# Side-chain swaps in a nanobody designed against Amycolatopsis RelE

The starting design was a nanobody (VHH) modelled with all three CDRs against the addiction module toxin RelE from Amycolatopsis. All structures and binding effects described here were predicted by computation, and none was measured at the bench.

Target sequence: MAMRLQLTSGLQVLEEWAINAPQADRNVIYEALFAVADGSAFLIYDIFGDGRDPHQFIILVKHDLVIRIGLRRTDSSFEIGYIGALEQGSPAAVWAEDSDGS

Starting design: EVQLLESGGGEVQPGGSLRLSCAASGFTFSLGTMSWYRQAPGKQREWVSVILRTGSTEYAESVKGRFTISRDNAKNTLYLQMSSLRAEDTAVYYCAKPDLYGYGGKIHYYYYWGQGTLVTVKP

Backbone model:
């Protein structure tokens, strides 16, 4: 069941990421964020959870582009916590072990 | 357990065609993002193509117009149709399934890989 959500925080995260992003990447990220707001993102994208916070989700937009969002049911809202690419050429990129968190 | 098995590689002349297959098991194939990667001798593994849950696709610039990714959800099989092959396409090709997990404000990730299938484009 789709639930409409309103962006309440993290527009700065989007704006800062977008400054240097290729237009093709901006387009797919905007589409994904609209899908979050429309409540349809889980029908379209792979979505992964957070180990500590059941309200945090990671959306895989293409092969390497991710959005981390927080959902708040009490006011039907979401926050953007992170947008970025997974590193493909990093020594740990293919089988990255969990790093010490924080 | 996620298992991926590539096949269909071989030797081909420049300008030729090959179709790679990846048999997948251990996850809900129709819901997963799937990718092809390749690794030429002495080079880093590089992304080739991705297909999303909805069937939407993206390609690396070096293969656009020549390669087509597709999937058959009834057979749990991912495909890469390669045409107009060039010497620089010589590589071991891998299908891949990402797995991501948030923890401590970070995103941890790894990919499940198959064993790879060798494509050689001869001069």
């Amino acid at each position: 069941m789709a639930m409409r959500l309103q962006l309440t925080s993290g527009l700065q995260v989007l704006e800062e990421w977008a400054i240097n992003a290729p237009q093709a990447d901006r387009n797919v990220i905007y589409e994904a964020l609209f899908a979050v707001a429309d409540g349809s993102a889980f029908l379209i994208y792979d979505i992964f959870g957070d180990g500590r916070d059941p309200h945090q989700f990671i959306i895989l937009v293409k092969h390497d582009l991710v959005i981390r969002i927080g959902l708040r049911r009490t006011d039907s809202s979401f926050e953007i916590g992170y947008i970025g690419a997974l590193e493909q050429g990093s020594p740990a990129a293919v089988w990255a072990e969990d790093s010490d968190g924080s | 357990e996620v298992q991926l098995l590539e096949s269909g590689g071989g030797e081909v002349q420049p300008g030729g065609s090959l179709r790679l297959s990846c048999a997948a098991s251990g996850f809900t194939f129709s819901l997963g993002t799937m990718s092809w990667y390749r690794q030429a001798p002495g080079k880093q593994r590089e992304w080739v193509s991705v297909i999303l849950r909805t069937g939407s696709t993206e390609y690396a610039e070096s293969v656009k117009g020549r390669f087509t990714i597709s999937r058959d959800n009834a057979k749990n099989t991912l495909y890469l149709q390669m045409s107009s092959l060039r010497a620089e396409d010589t590589a071991v090709y891998y299908c891949a399934k990402p797995d991501l997990y948030g923890y401590g404000g970070k995103i941890h990730y790894y990919y499940y890989w198959g064993q790879g299938t060798l494509v050689t484009v001869k001069p």

Numbering is sequential along each chain rather than by an antibody scheme, and residues belong to the binder unless marked as the target's.

T33 in CDR1 hydrogen-bonded to target D46, with which R53 in CDR2 formed a salt bridge, while W47 and V50 rested against target H63. In CDR3, L100 and I107 covered a hydrophobic patch formed by target F48, I58, Y82 and L86, and G102 paired with the backbone of target G49 and G51. Each design was made from, and compared with, the best one so far, called the parent.

## CDR3 and the CDR1 contact

The first swap, Y109T, replaced a CDR3 tyrosine that lay against target L86 and hydrogen-bonded to the backbone of target E87. It was expected to reduce affinity. Threonine kept the leucine contact but appeared too short for the hydrogen bond, and Y103 and Y111 also lost theirs.

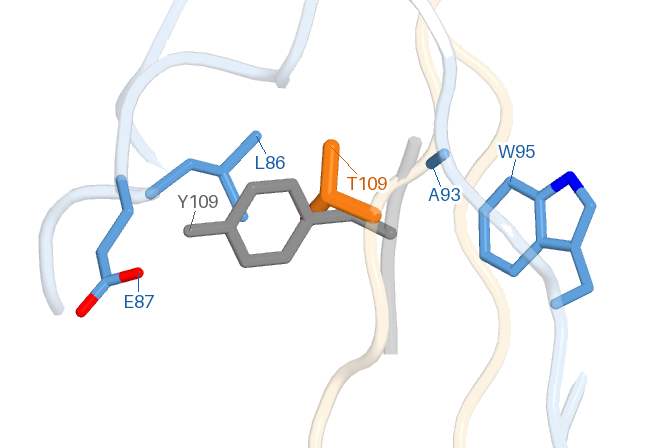
Y109T near target L86 and E87, with the old side chain gray, the new one orange and target residues blue. Only one of the repeated predictions is pictured each time, with dashes for its possible hydrogen bonds; a bond that most other predictions lack is treated as absent in the text.

Y109H put a smaller aromatic ring at the same site beside target L86 and E87. This design was predicted to bind worse. The histidine could not be placed reliably, leaving the cause uncertain.

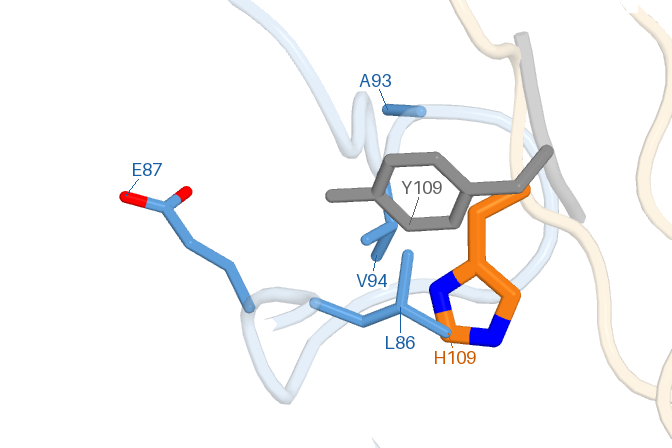
Y109H with target L86, E87, A93 and V94.

T33W enlarged the CDR1 threonine that bonded to target D46 and touched target L60. The modelled interface deteriorated sharply. No dependable pose emerged, but a bulky indole probably could not fit where a small hydroxyl had met the aspartate.

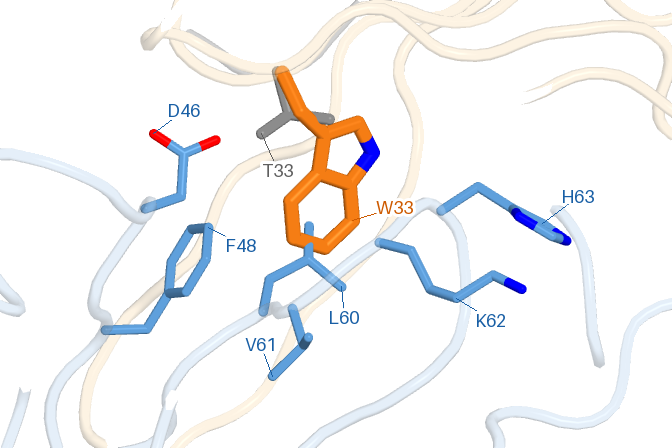
T33W laid onto the parent's pose, near target D46, F48 and L60.

Y101L/I107L altered two CDR3 contacts, the tyrosine's with target G51 and the isoleucine's with target I58 and Y82. The predicted effect was strongly negative. Neither leucine had a well-defined placement, and their contributions could not be separated.

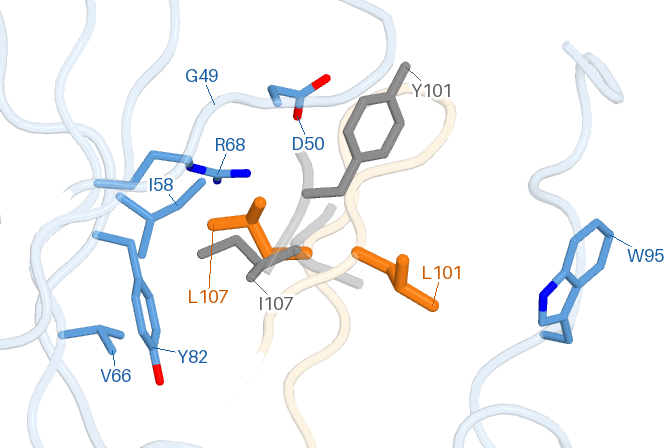
Y101L/I107L with target G49, I58, R68 and Y82.

Y109R exchanged the tyrosine at target L86 and E87 for a long, positively charged side chain. The swap was expected to enhance affinity, and this design became the parent. Arginine stayed against target L86 and hydrogen-bonded to the backbone of target H63. The binder shifted, bringing L52 onto target L60 and K62 and R53 onto target Y45, while G102 lost its backbone pairing. Arginine's length may have let it combine packing with a polar contact beyond the reach of threonine or histidine.

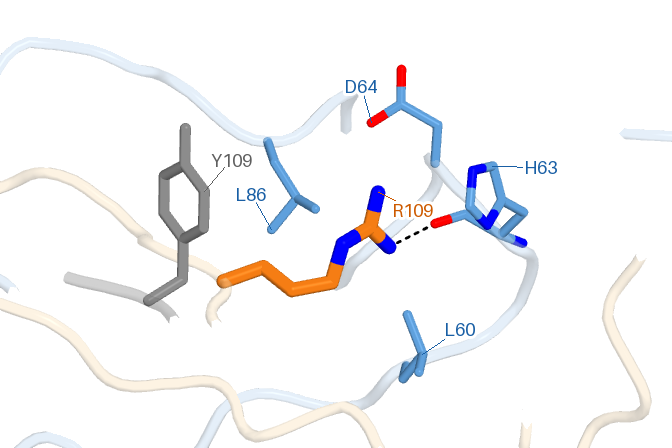
Y109R near target H63 and L86, with the old binder laid onto the new pose.

In H108R/Y110T, the outgoing histidine had only grazed target E87, G89 and S90, and the tyrosine had no consistent partner. The modelled interface improved, and both swaps were carried forward. R108 and T110 merely brushed target W95 and E97, respectively. The benefit may have come from an accompanying shift, which added hydrogen bonds from R53 to the backbone of target Y45 and from the G105 backbone to target R68. Neither swap was tested alone.

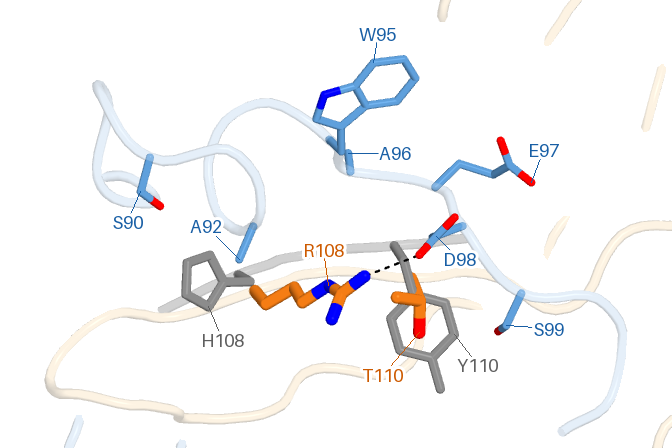
H108R/Y110T with target S90, W95 and E97.

L100I moved the branch point of a side chain nestled against target F48, I58 and L60. Predicted affinity was essentially unchanged, so leucine stayed. Isoleucine kept these contacts, added target L86 and, in a shifted pose, allowed G102 to pair again. The patch apparently accepted either isomer.

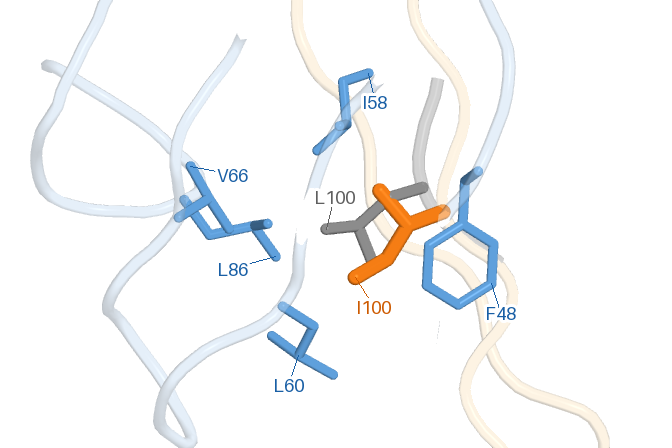
L100I among target F48, I58, L60 and L86.

Y101I removed a ring that now lay only loosely against target G49 and I58. The swap was expected to hurt. Isoleucine still skimmed target I58, but G105 lost its bond to target R68 and I107 left target V66, despite new loop contacts with target G51. A β-branched residue may have suited this loop poorly.

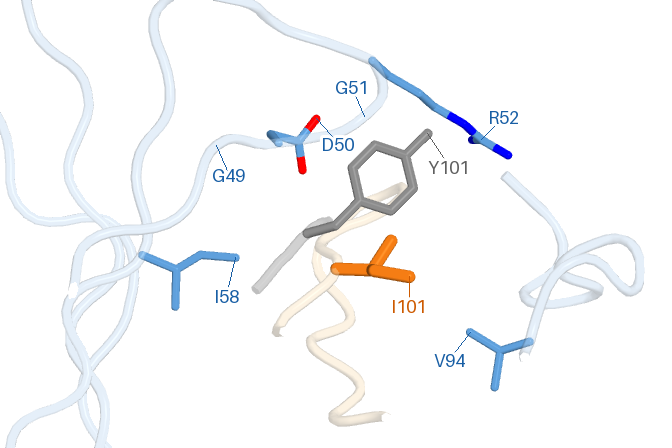
Y101I with target G49, G51 and I58.

## CDR2 and the flanks of CDR3

V50L lengthened the CDR2 valine that sat against target H63. The design was predicted to bind far worse. Leucine still touched the histidine, and W47 gained a hydrogen bond to it, but L52 parted from target K62 and R53 from its packing with target I44 and Y45. The extra bulk probably levered CDR2 away.

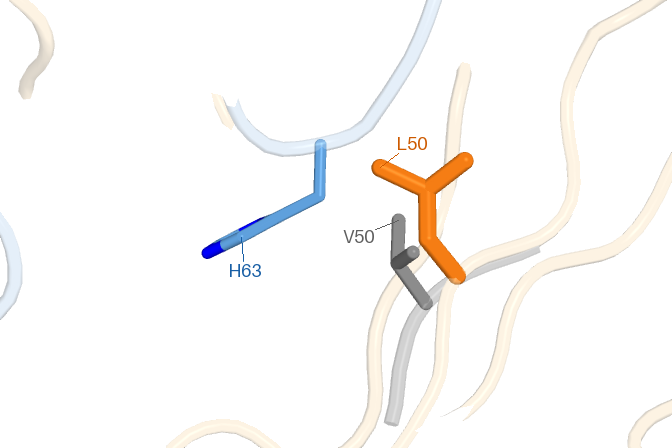
V50L beside target H63.

Y112F removed the hydroxyl from a residue at the end of CDR3 that had no lasting target contact. The predicted effect was neutral, and the parent was retained. Although the pose moved, phenylalanine likewise found no partner.

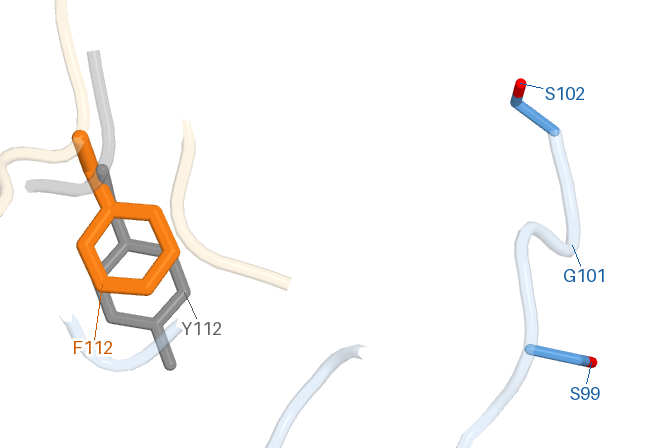
Y112F with target S99, G101 and S102.

P98I/D99E changed two residues at the start of CDR3, both lightly touching target F48, with the proline also near target L60. The modelled interface deteriorated. E99 settled against target F48 and G102 regained its pairing, but G105 lost target R68 and I107 lost target V66 and Y82. Those losses may have outweighed the gains.

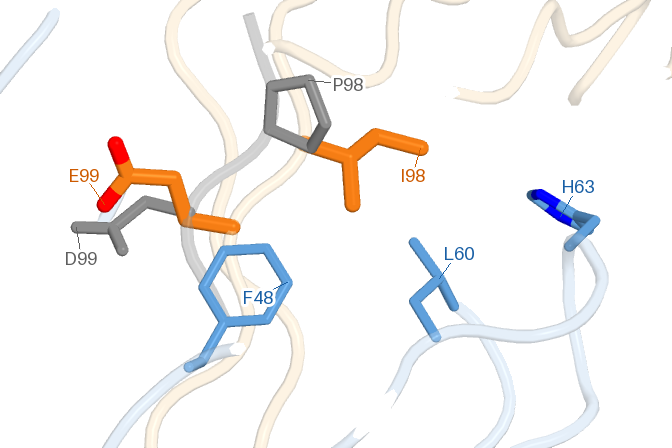
P98I/D99E with target F48, L60 and H63.

P98I alone replaced the proline at the edge of target F48 and L60. It was predicted to bind about as well as the parent and was not kept. Isoleucine only grazed target F48, while contacts around T33 and L52 were traded in a shifted pose. The preceding penalty thus seemed to require D99E, alone or in combination.

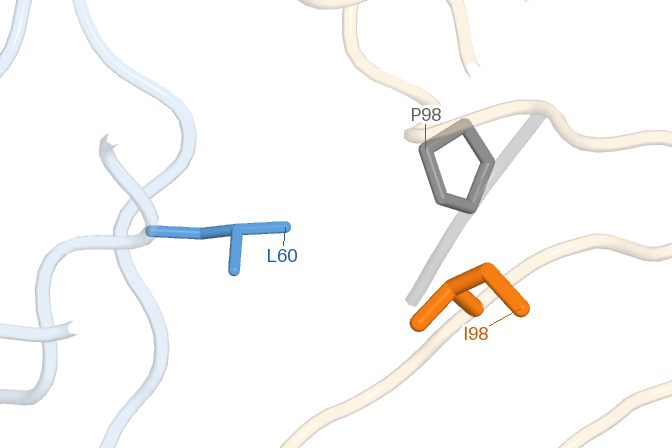
P98I beside target L60.

Y101F deleted the hydroxyl from the ring that skirted target G49 and I58. Expected affinity held level, and tyrosine was retained. Phenylalanine made the same faint contacts, suggesting that the ring mattered more than the hydroxyl. The contacts with target R68 and V66 disappeared here too, so their loss alone did not explain Y101I.

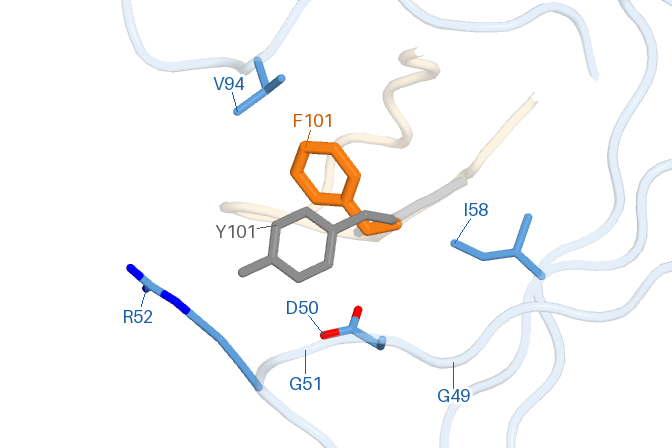
Y101F with target G49, G51 and I58.

## CDR1 and the surface around target H63

F29I replaced a CDR1 phenylalanine that made no sustained contact with the target. The swap was expected to help, and the design became the parent. Isoleucine also stayed out of the interface, but the binder repositioned, with W47 hydrogen-bonding to target H63 and R53 resting on target L43. The effect was presumably indirect, perhaps through the internal packing of CDR1.

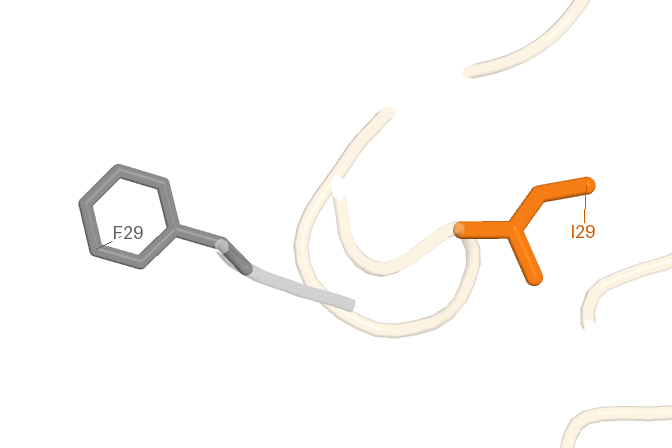
F29I with the old binder laid onto the new pose and no target residue close enough to draw.

S35H/I107K changed a serine without a regular partner and an isoleucine seated against target I58, R68, Y82 and L86. The pair was expected to reduce affinity greatly. H35 reached target H63, but K107 left the patch and only brushed target S99 and D100, while T33 and L52 lost target L60. A positive charge probably suited a hydrophobic site beside an arginine poorly, although S35H may have contributed.

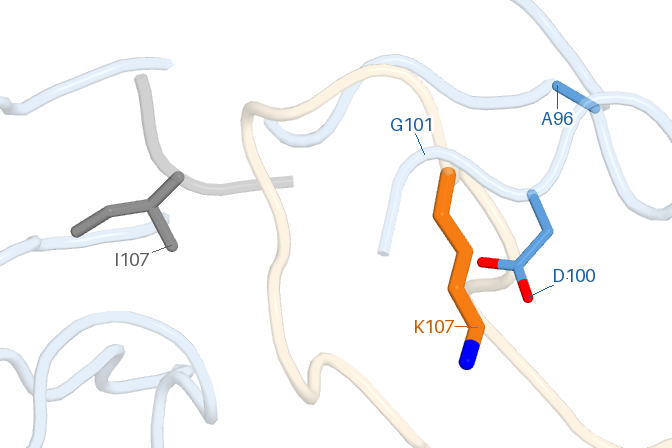
I107K near target A96, D100 and G101, with the old binder laid onto the new pose.

E58D/T110V shortened a CDR2 glutamate that lay along target K62 and H63 and bonded to the latter's backbone, and replaced a threonine now resting on target W95. The modelled interface deteriorated severely. D58 scarcely reached target K62, V110 had no stable contact, and L52 left target L60. Either the shorter acid or the missing hydroxyl could have been responsible.

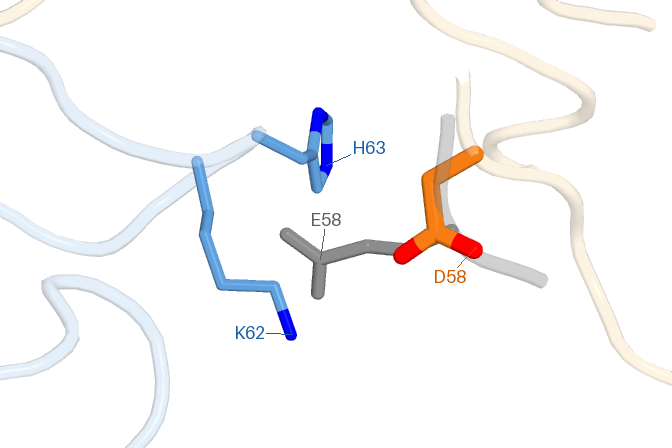
E58D, from E58D/T110V, beside target K62 and H63.

S35K introduced lysine in place of the unengaged CDR1 serine. Predicted binding was about the same, and the parent stood. Lysine packed against and hydrogen-bonded to target H63 and formed a salt bridge with target E87. However, L52, R53 and E58 lost packing with target L60, L43 and H63, respectively, which may have cancelled the gain.

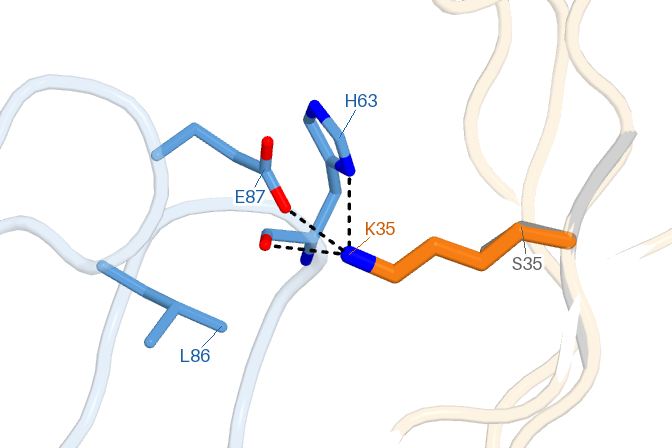
S35K near target H63, L86 and E87, with the old binder laid onto the new pose.

D99E extended the CDR3 aspartate that glanced off target F48. It was expected neither to help nor to hurt and was not adopted. Glutamate touched the same ring just as lightly. The earlier P98I/D99E penalty may therefore have reflected the combination, although the parent had since changed.

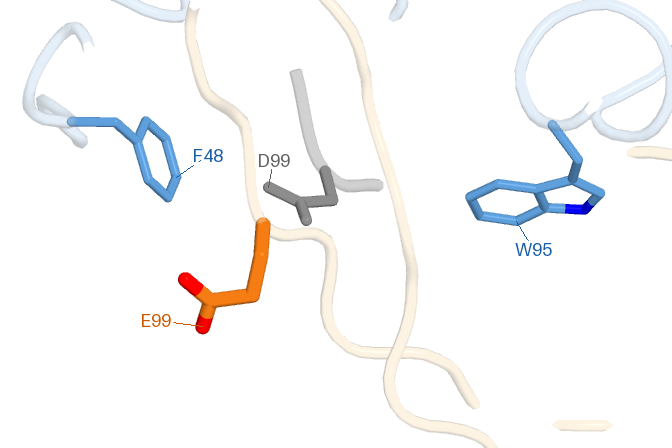
D99E with target F48 and W95.

E58D/Y111F shortened the glutamate at target K62 and H63 and altered a tyrosine in marginal contact with target H63, A93 and V94. The predicted effect was negative. D58 formed a salt bridge with target K62 but lost target H63, as did the hydrogen bond from W47, and F111 only skimmed target W95. Both E58D designs hinted that glutamate's reach mattered, though neither isolated the swap.

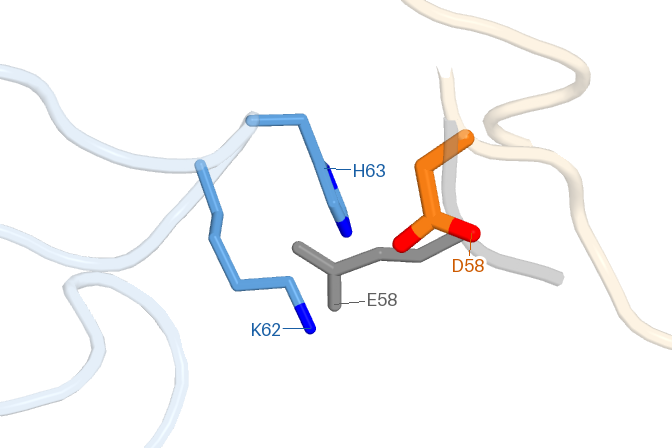
E58D, from E58D/Y111F, beside target K62 and H63.

## The interface as a whole

The best design carried F29I/H108R/Y109R/Y110T. It was predicted to bind far better than the starting design, and its interface was modelled with confidence.

Final design: EVQLLESGGGEVQPGGSLRLSCAASGFTISLGTMSWYRQAPGKQREWVSVILRTGSTEYAESVKGRFTISRDNAKNTLYLQMSSLRAEDTAVYYCAKPDLYGYGGKIRRTYYWGQGTLVTVKP

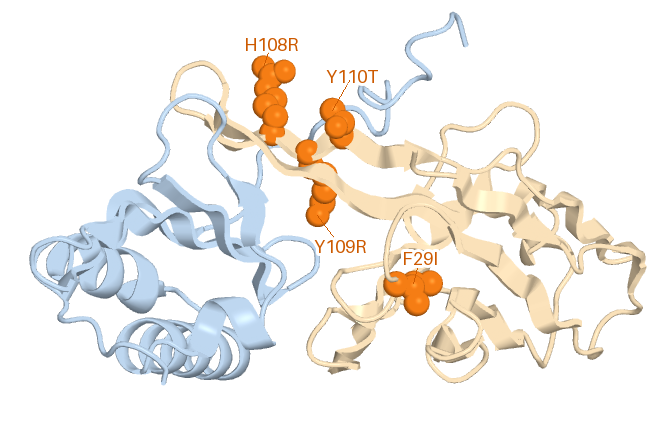
The final complex, with the target pale blue, the binder pale orange and side chains that differ from the start as orange spheres.

The predictions favored aliphatic residues on the hydrophobic patch of target F48, I58, L60, Y82 and L86, with leucine or isoleucine at binder position 100 and isoleucine at 107. Along target F42 to D46, they favored a small hydrogen-bonding residue at 33, alongside R53, which bonded to the target backbone. Around target H63, the preferred arrangement was a compact V50 beside W47, with long polar side chains, E58 and R109, reaching the backbone. An aromatic ring at 101, isoleucine at 29 and the R108/T110 pair were also favored, probably in large part for indirect reasons.

The predictions argued against extra bulk at 33 or 50, short side chains at 109 and an aliphatic residue at 101. Shortening E58 or replacing I107 also looked unfavorable, though only paired swaps supported this. New hydrogen bonds or salt bridges did not by themselves assure a predicted gain, particularly when CDR2 lost its packing in exchange.